Single and paired replacements in a minibinder against 4-hydroxybenzoyl-CoA thioesterase

The target is 4-hydroxybenzoyl-CoA thioesterase from Pseudomonadota.

Target sequence: MQHSHFSKSYLVRFSHCDPAGIVYFPQYLVITNWLIEDWFTEGLDIDFNVLINQRKHGLPIVKLECEFLQPSRQGDSLLMNLQVEKIGRSSLTLIIEGSVGGELRMRSRQVLVYTCLISSKSVEIPDHIRTALSASSEGVPS

Starting binder, 63 residues: MDIEILEKIAEPLRDNEGGVFELEDDEDDDYIVVFERKDANSFTLYIYNESFLDDDEIEKLKR

The two are predicted to dock like this:
């Protein structure tokens, strides 16, 4: 099974932090949401706005595990790595790791389910999305 | 996951309360949250959407 890989750095900003300048932990999870959207747009060439707003499909997180290992500070460059662990019929399991200067800050395993936002029921991942997930694995040259 | 839900999850952790929490929201799904602290600087968070769990799974998580 091929596994997609995507990386992007995010600047830890004032708004991510408490008054002491330490990242408030839910902001890491907000950044993982951004990473997934950026992955679809930049890595898979799938317009996330079209998916949600026109097709009325989404990828809600149904299971999230996240280990928070050590604090990050305002101004840190958080390197986020995303790897696809499993592609099911309707589900997608991701491993996401965030690091600063090579030191791990958080590690998360997330299960997303491809869902019709109108009915709230799971839907089989469409072939064009499944193909994009397969085509982008293993560092395909752009 | 909505920042509003994430903030609701964070509130119990601020009070250093651990274990298992159930988060209910009129406008969103219900969640089970499990918190495990390793030391002063590290912890593990588990969040489960109850709509995707059966009753046996929910009962196991609440123990």
């Amino acid at each position: 099974m091929q596994h997609s890989h995507f990386s992007k750095s995010y600047l830890v900003r004032f708004s991510h932090c408490d008054p002491a300048g330490i990242v408030y932990f839910p902001q890491y999870l907000v950044i993982t949401n951004w990473l997934i959207e950026d992955w679809f747009t930049e890595g898979l060439d799938i317009d996330f706005n079209v998916l949600i707003n026109q097709r009325k499909h989404g990828l809600p997180i149904v299971k999230l595990e996240c280990e928070f290992l050590q604090p990050s500070r305002q101004g840190d460059s958080l390197l986020m790595n995303l790897q696809v662990e499993k592609i099911g019929r309707s589900s997608l399991t991701l491993i996401i790791e965030g690091s600063v200067g090579g030191e791990l800050r958080m590690r998360s395993r997330q299960v997303l389910v491809y869902t019709c936002l109108i009915s709230s029921k799971s839907v089989e991942i469409p072939d064009h999305i499944r193909t994009a997930l397969s085509a982008s694995s293993e560092g395909v040259p752009s | 996951m909505d920042i509003e839900i994430l903030e609701k999850i964070a509130e119990p952790l601020r009070d250093n309360e651990g274990g298992v929490f159930e988060l209910e929201d009129d406008e969103d799904d219900d969640y089970i949250v499990v918190f495990e602290r390793k030391d002063a600087n590290s912890f593990t968070l588990y969040i489960y959407n109850e709509s995707f769990l059966d009753d046996d799974e929910i009962e196991k998580l609440k123990r």

All structures and binding outcomes here come from computation, and none from experiment.

Round 1. N41T alters a binder loop residue that only grazes target F68, L69 and Q70. With N41T present, the binder's grip is predicted to stay about the same. Threonine still just brushes F68 and L69, probably too short to reach further. The starting design remains the baseline.

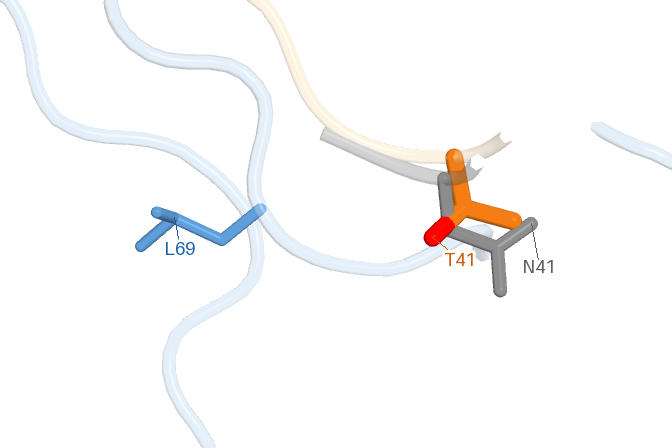
N41T near target L69, with the old side chain in gray, the new in orange and target residues in blue. These views use one predicted model apiece and draw its polar contacts as dashes; some don't hold up in repeat predictions, and the text doesn't count them.

Round 2. F52I changes a binder loop residue lying against target V62 and V113. Following F52I, the binder is predicted to bind more weakly. Isoleucine keeps V62 and meets target P60 but loses V113, suggesting that this nonpolar patch needs the ring's reach. F52 stays.

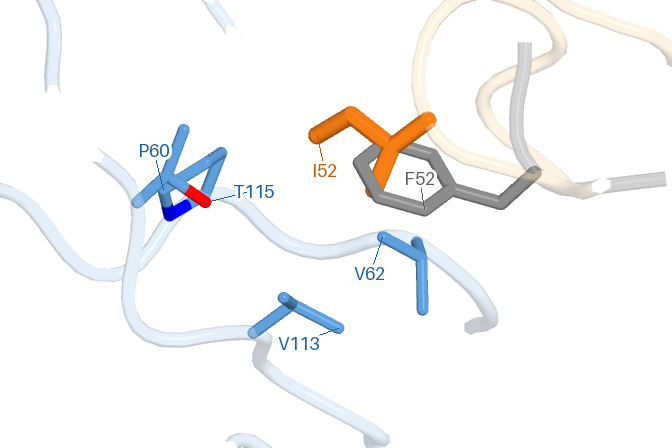
F52I with target P60, V62, V113 and T115.

Round 3. S42T adds a methyl group to a binder loop residue touching target L69. The predicted effect is about neutral. Threonine makes the same contact, so the methyl apparently adds little, and it is not adopted.

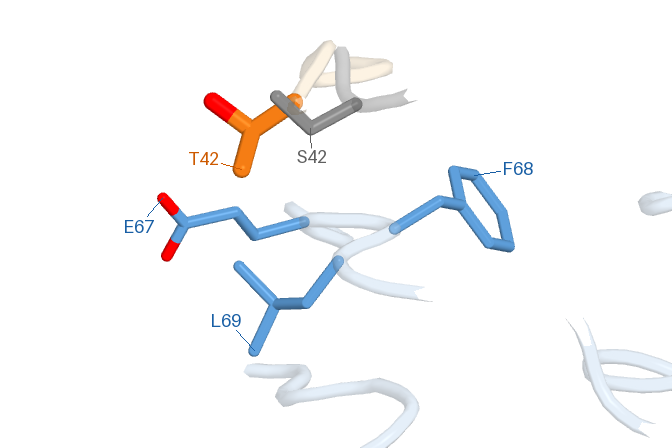
S42T with target E67, F68 and L69.

Round 4. N41Y puts a ring in place of the binder asparagine that skims target F68, L69 and Q70. Under N41Y, predicted affinity goes up. Tyrosine rests against target P71, and binder L45 gains contact with target F25. Aromatic rings pair well with proline, which may explain the gain. This design becomes the baseline.

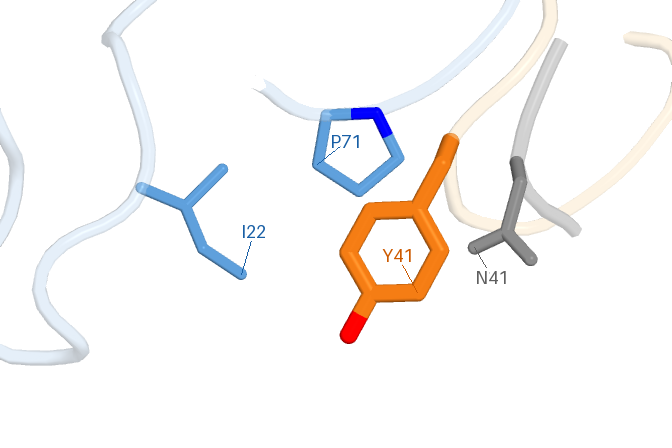
N41Y with target I22 and P71.

Round 5. M1L and I47F come together. Binder M1 hydrogen-bonds through the backbone to target N33, while I47, in the third strand, pairs with and leans on target L64. Following both replacements, the modelled complex is less stable. Those contacts survive and L1 touches target I61, but binder L45 loses target F25 and F68, and binder I3 loses target V30. The larger ring may disturb nearby packing, though neither replacement is isolated. Both are dropped.

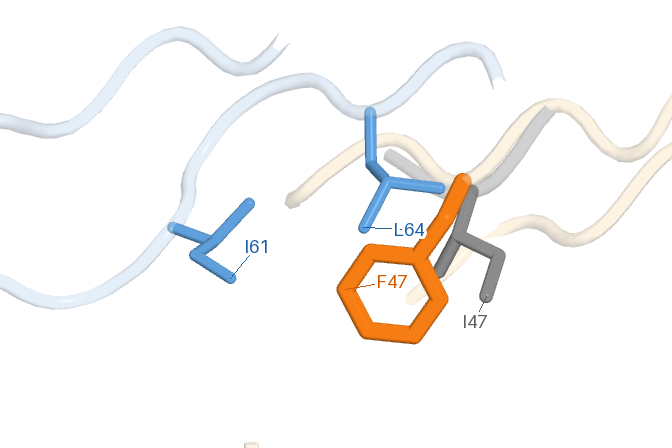
I47F with target I61 and L64.

Round 6. A10G removes the methyl group by which the binder's first helix meets target Y24, F25 and P26. The variant is expected to bind less avidly than the baseline. Glycine hardly reaches Y24 and F25, and binder I3 loses target V30, although binder L6 picks it up and I9 meets target F25. Lost packing or a more flexible helix could be responsible. A10 stays.

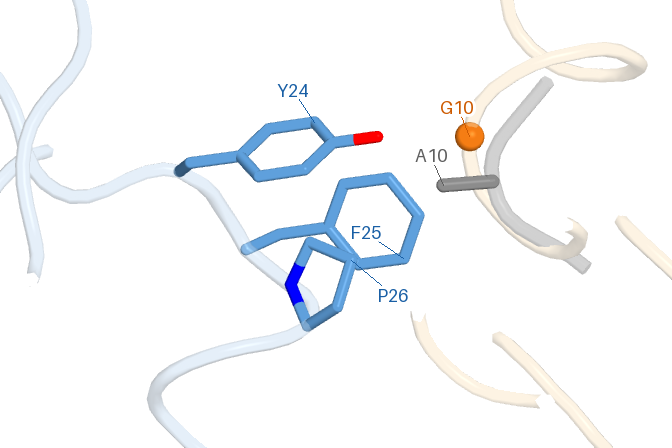
A10G with target Y24, F25 and P26.

Round 7. L6M changes a binder helix residue set against target L29. With L6M present, the binder's hold is predicted to loosen. Methionine keeps L29, while the salt bridge from binder K38 to target E67 disappears. The local contacts do not explain the decline. L6 stays.

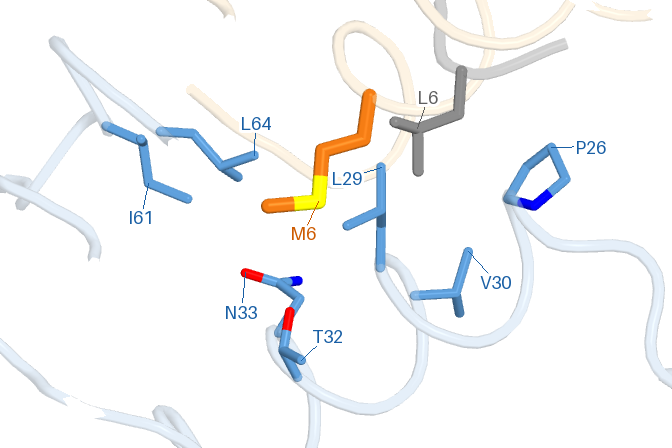
L6M with target P26, L29, V30, T32, N33, I61 and L64.

Round 8. F43L alters a binder strand residue that contacts target F25 and F68 and pairs with the F68 backbone. Following F43L, predicted binding is about as strong as before. Leucine preserves all these contacts, so a sizeable nonpolar side chain seems sufficient. The baseline keeps F43.

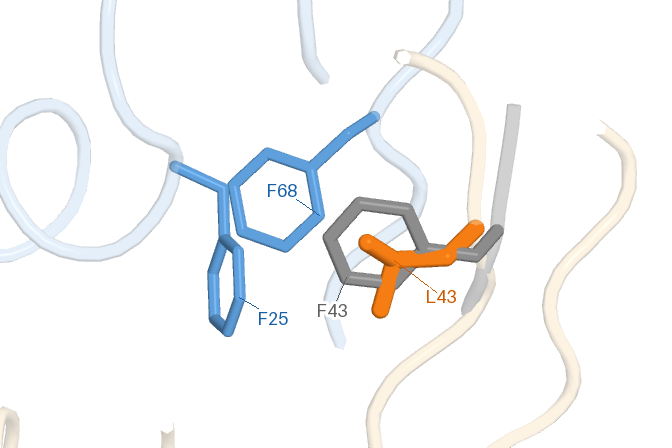
F43L with target F25 and F68.

Round 9. F52P replaces the binder ring that covers target V62 and V113. The prediction is strongly unfavorable. No reliable bound arrangement emerges, so new contacts cannot be assigned. Proline removes the ring and restricts the backbone just beyond the pairing strand, and either could matter. It is discarded.

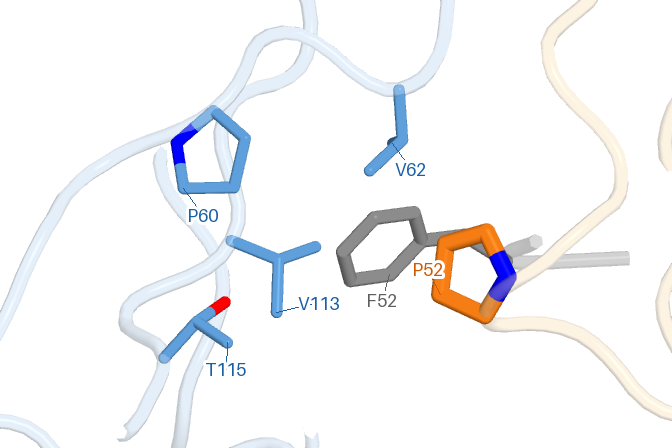
F52P laid onto the earlier design's pose, with target P60, V62, V113 and T115.

Round 10. F43V and F52K change the binder rings facing target F25 and F68, and target V62 and V113, respectively. Under this pair, predicted affinity falls sharply. V43 keeps its contacts, but K52 retains only V62, and binder A10 and L45 both lose F25. A charge on a nonpolar patch is a plausible cause, although valine's share is unknown. Neither is kept.

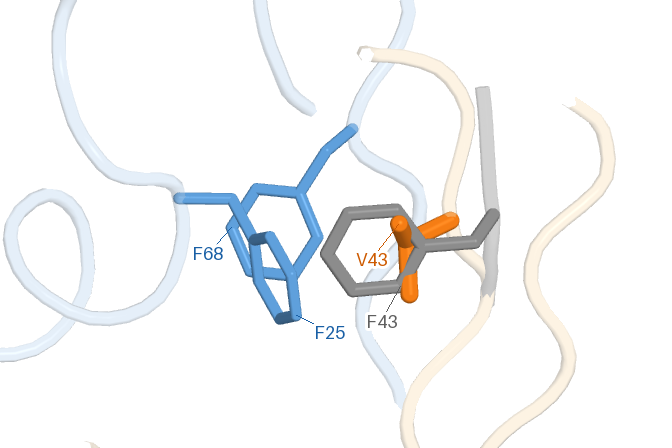
F43V with target F25 and F68.

Round 11. A10I enlarges the binder alanine beside target Y24, F25 and P26. Following A10I, the complex is predicted to be less stable. Isoleucine contacts only P26, and binder L45 loses F25. The space seems too tight for a branched side chain, and A10 stays.

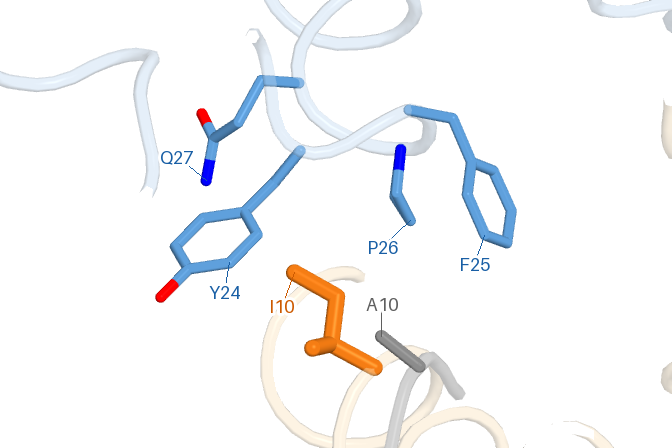
A10I with target Y24, F25, P26 and Q27.

Round 12. M1Y replaces the binder's first residue, which has a backbone hydrogen bond to target N33. The variant is expected to bind less avidly than the baseline. Tyrosine reaches target I61 and L64 but gives up that bond, and binder I3, K38 and L45 lose target V30, E67 and F25, respectively. Fitting the ring may displace the binder. M1 stays.

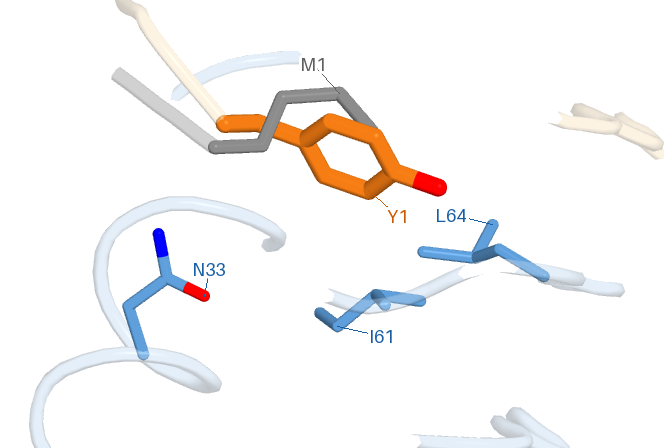
M1Y with target N33, I61 and L64.

Round 13. F43H swaps the binder ring lying against target F25 and F68 for a polar one. With F43H present, the modelled hold loosens. Histidine keeps the local contacts, but binder A10 and L45 lose F25 and the K38 salt bridge goes, despite some gains elsewhere. Since leucine is tolerated, nonpolar character probably matters more than aromaticity. F43 stays.

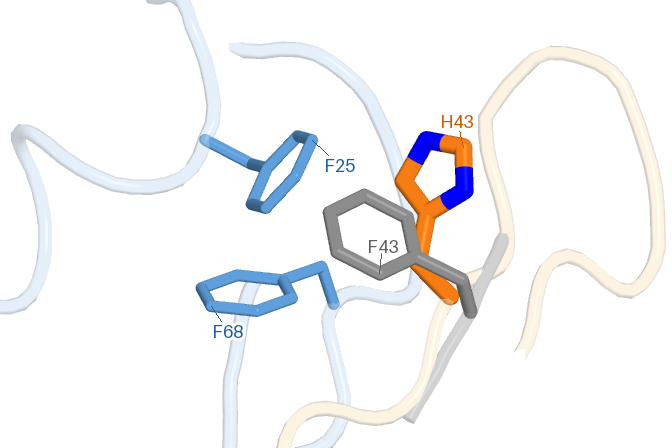
F43H with target F25 and F68.

Round 14. L13M changes a binder helix residue touching target F25. Following L13M, the binder is predicted to bind more strongly. Methionine keeps F25, binder I3 and L6 gain target P26, and binder M1 gains target I61, while A10 loses P26 and K38 its salt bridge. The flexible side chain may let the helix settle better. This design becomes the baseline.

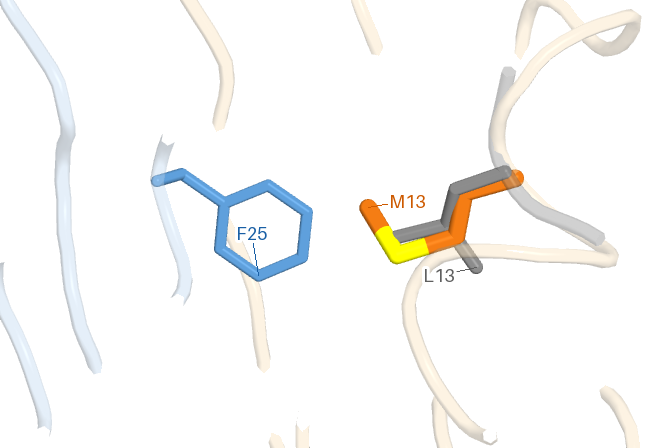
L13M with target F25.

Round 15. R14N and L45N come together. In this baseline, binder R14 hydrogen-bonds to target Y24, and L45 contacts target F25 and F68 while pairing with the target C66 backbone. The pair is predicted to be strongly unfavorable. N14 makes no lasting contact, and N45 keeps only the backbone bond. A polar amide probably suits the two phenylalanines poorly, but the two losses cannot be separated. Both are dropped.

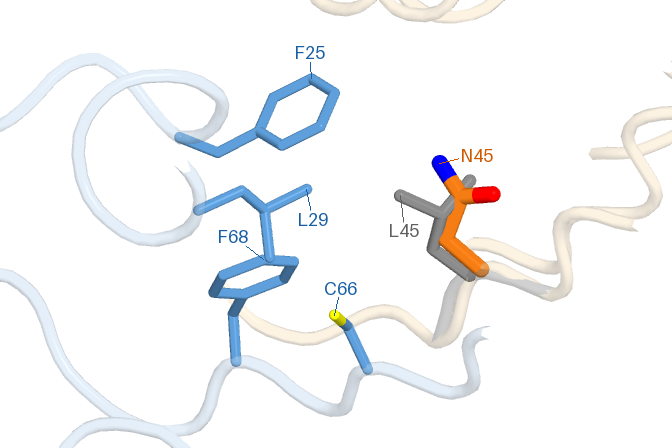
L45N with target F25, L29, C66 and F68.

Round 16. Y41F and Y46F each remove a hydroxyl. Binder Y41 now hydrogen-bonds to target D18 and touches target I22 and P71, while Y46 lies along target E65. Under this pair, predicted affinity holds about steady. F41 keeps only P71, F46 keeps E65, and binder T44 gains target E67. The rings appear to matter more than the hydroxyls. The baseline is unchanged.

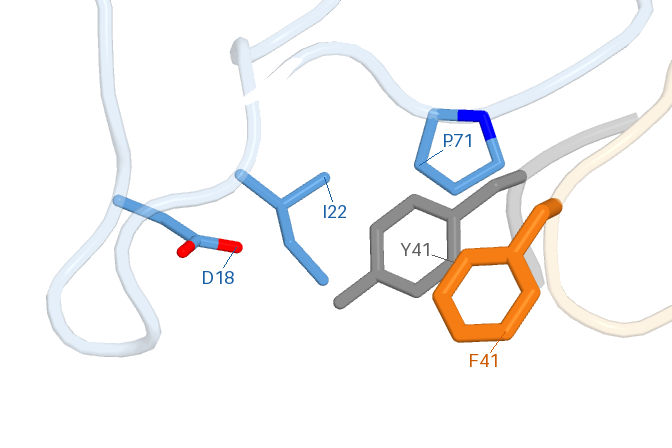
Y41F with target D18, I22 and P71.

Round 17. V34K and S42I are combined. Binder V34, in the second strand, has no lasting target contact, and S42 now hydrogen-bonds to the target F68 backbone. Following both replacements, the modelled complex is more stable. K34 also stays clear of the target, and I42 only skims F68 and target L69. However, binder Y48 gains packing and a hydrogen bond with target E65, and binder E57 forms a salt bridge with target K63. The benefit looks indirect and cannot be credited to either replacement. Both enter the baseline.

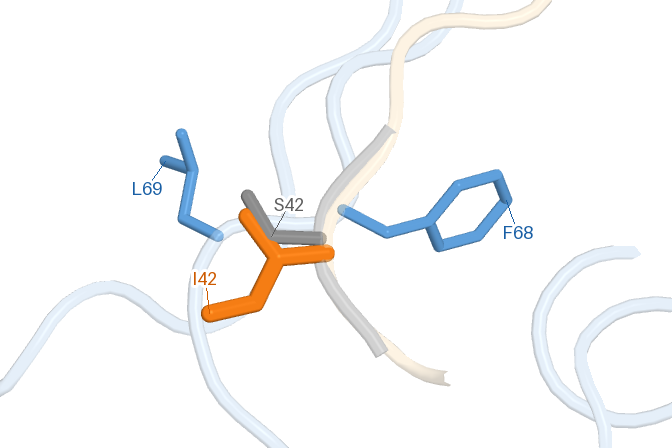
S42I with target F68 and L69.

Round 18. A10G and Y46A trim binder side chains that meet target Y24 and F25, and target E65, respectively. The variant is expected to bind less avidly than the baseline. Both new residues make only marginal contact, binder I3 and L6 lose target P26, and Y48 no longer lies against E65. Either truncation could account for the decline, and neither is kept.

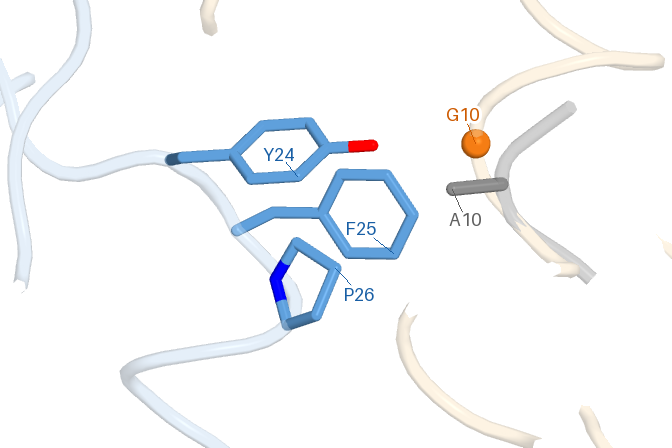
A10G with target Y24, F25 and P26.

Round 19. A10G and M13V shrink two binder helix residues that touch target F25, with A10 also meeting target Y24. With both present, the predicted hold stays about the same. G10 makes little contact and V13 keeps F25. Binder M1, L6 and I9 gain target L64, V30 and F25, respectively, while I3 and L6 lose target P26 and I3 loses V30. Repacking may offset the missing methyl, so the cost of glycine seems to depend on its neighbors. The baseline is unchanged.

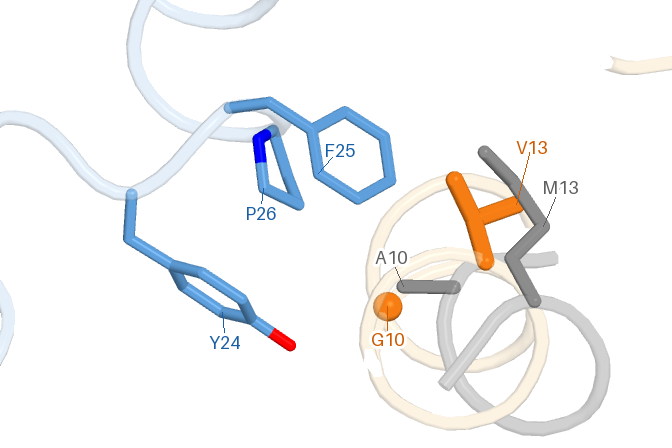
A10G and M13V with target Y24, F25 and P26.

The best design is that of round 17, carrying L13M, V34K, N41Y and S42I. It is predicted to bind far better than the start, with a confidently modelled interface.

Final binder: MDIEILEKIAEPMRDNEGGVFELEDDEDDDYIVKFERKDAYIFTLYIYNESFLDDDEIEKLKR

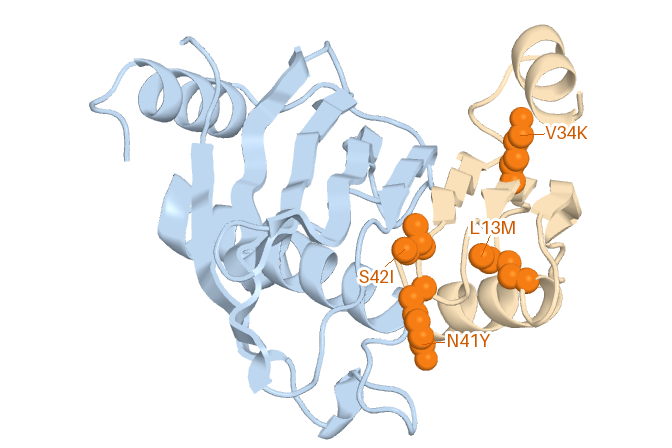
The final complex, with the target in pale blue, the binder in pale orange and side chains that differ from the start as orange spheres.

The predictions favor a binder whose residues 43, 45, 47 and 49 pair through the backbone with target F68, C66, L64 and V62. Beside this strand, target F25 and F68 call for nonpolar side chains: phenylalanine or leucine at binder 43 and, on less direct evidence, leucine at 45. At the strand's two ends, they favor an aromatic ring at binder 41 against target P71, and phenylalanine at 52 across target V62 and V113.

On the binder helix, the preferred set is I3 and L6 against target P26, L29 and V30, a small alanine at 10 against target Y24 and F25, and methionine at 13 against F25. Binder M1 bonds to target N33, and polar contacts from binder Y48 and E57 to target E65 and K63 accompany the last gain. The predictions disfavor polar residues facing the target's phenylalanines, tyrosine at binder 1, methionine at 6, bulk or an uncompensated glycine at 10, and giving up the ring at 52, especially for proline.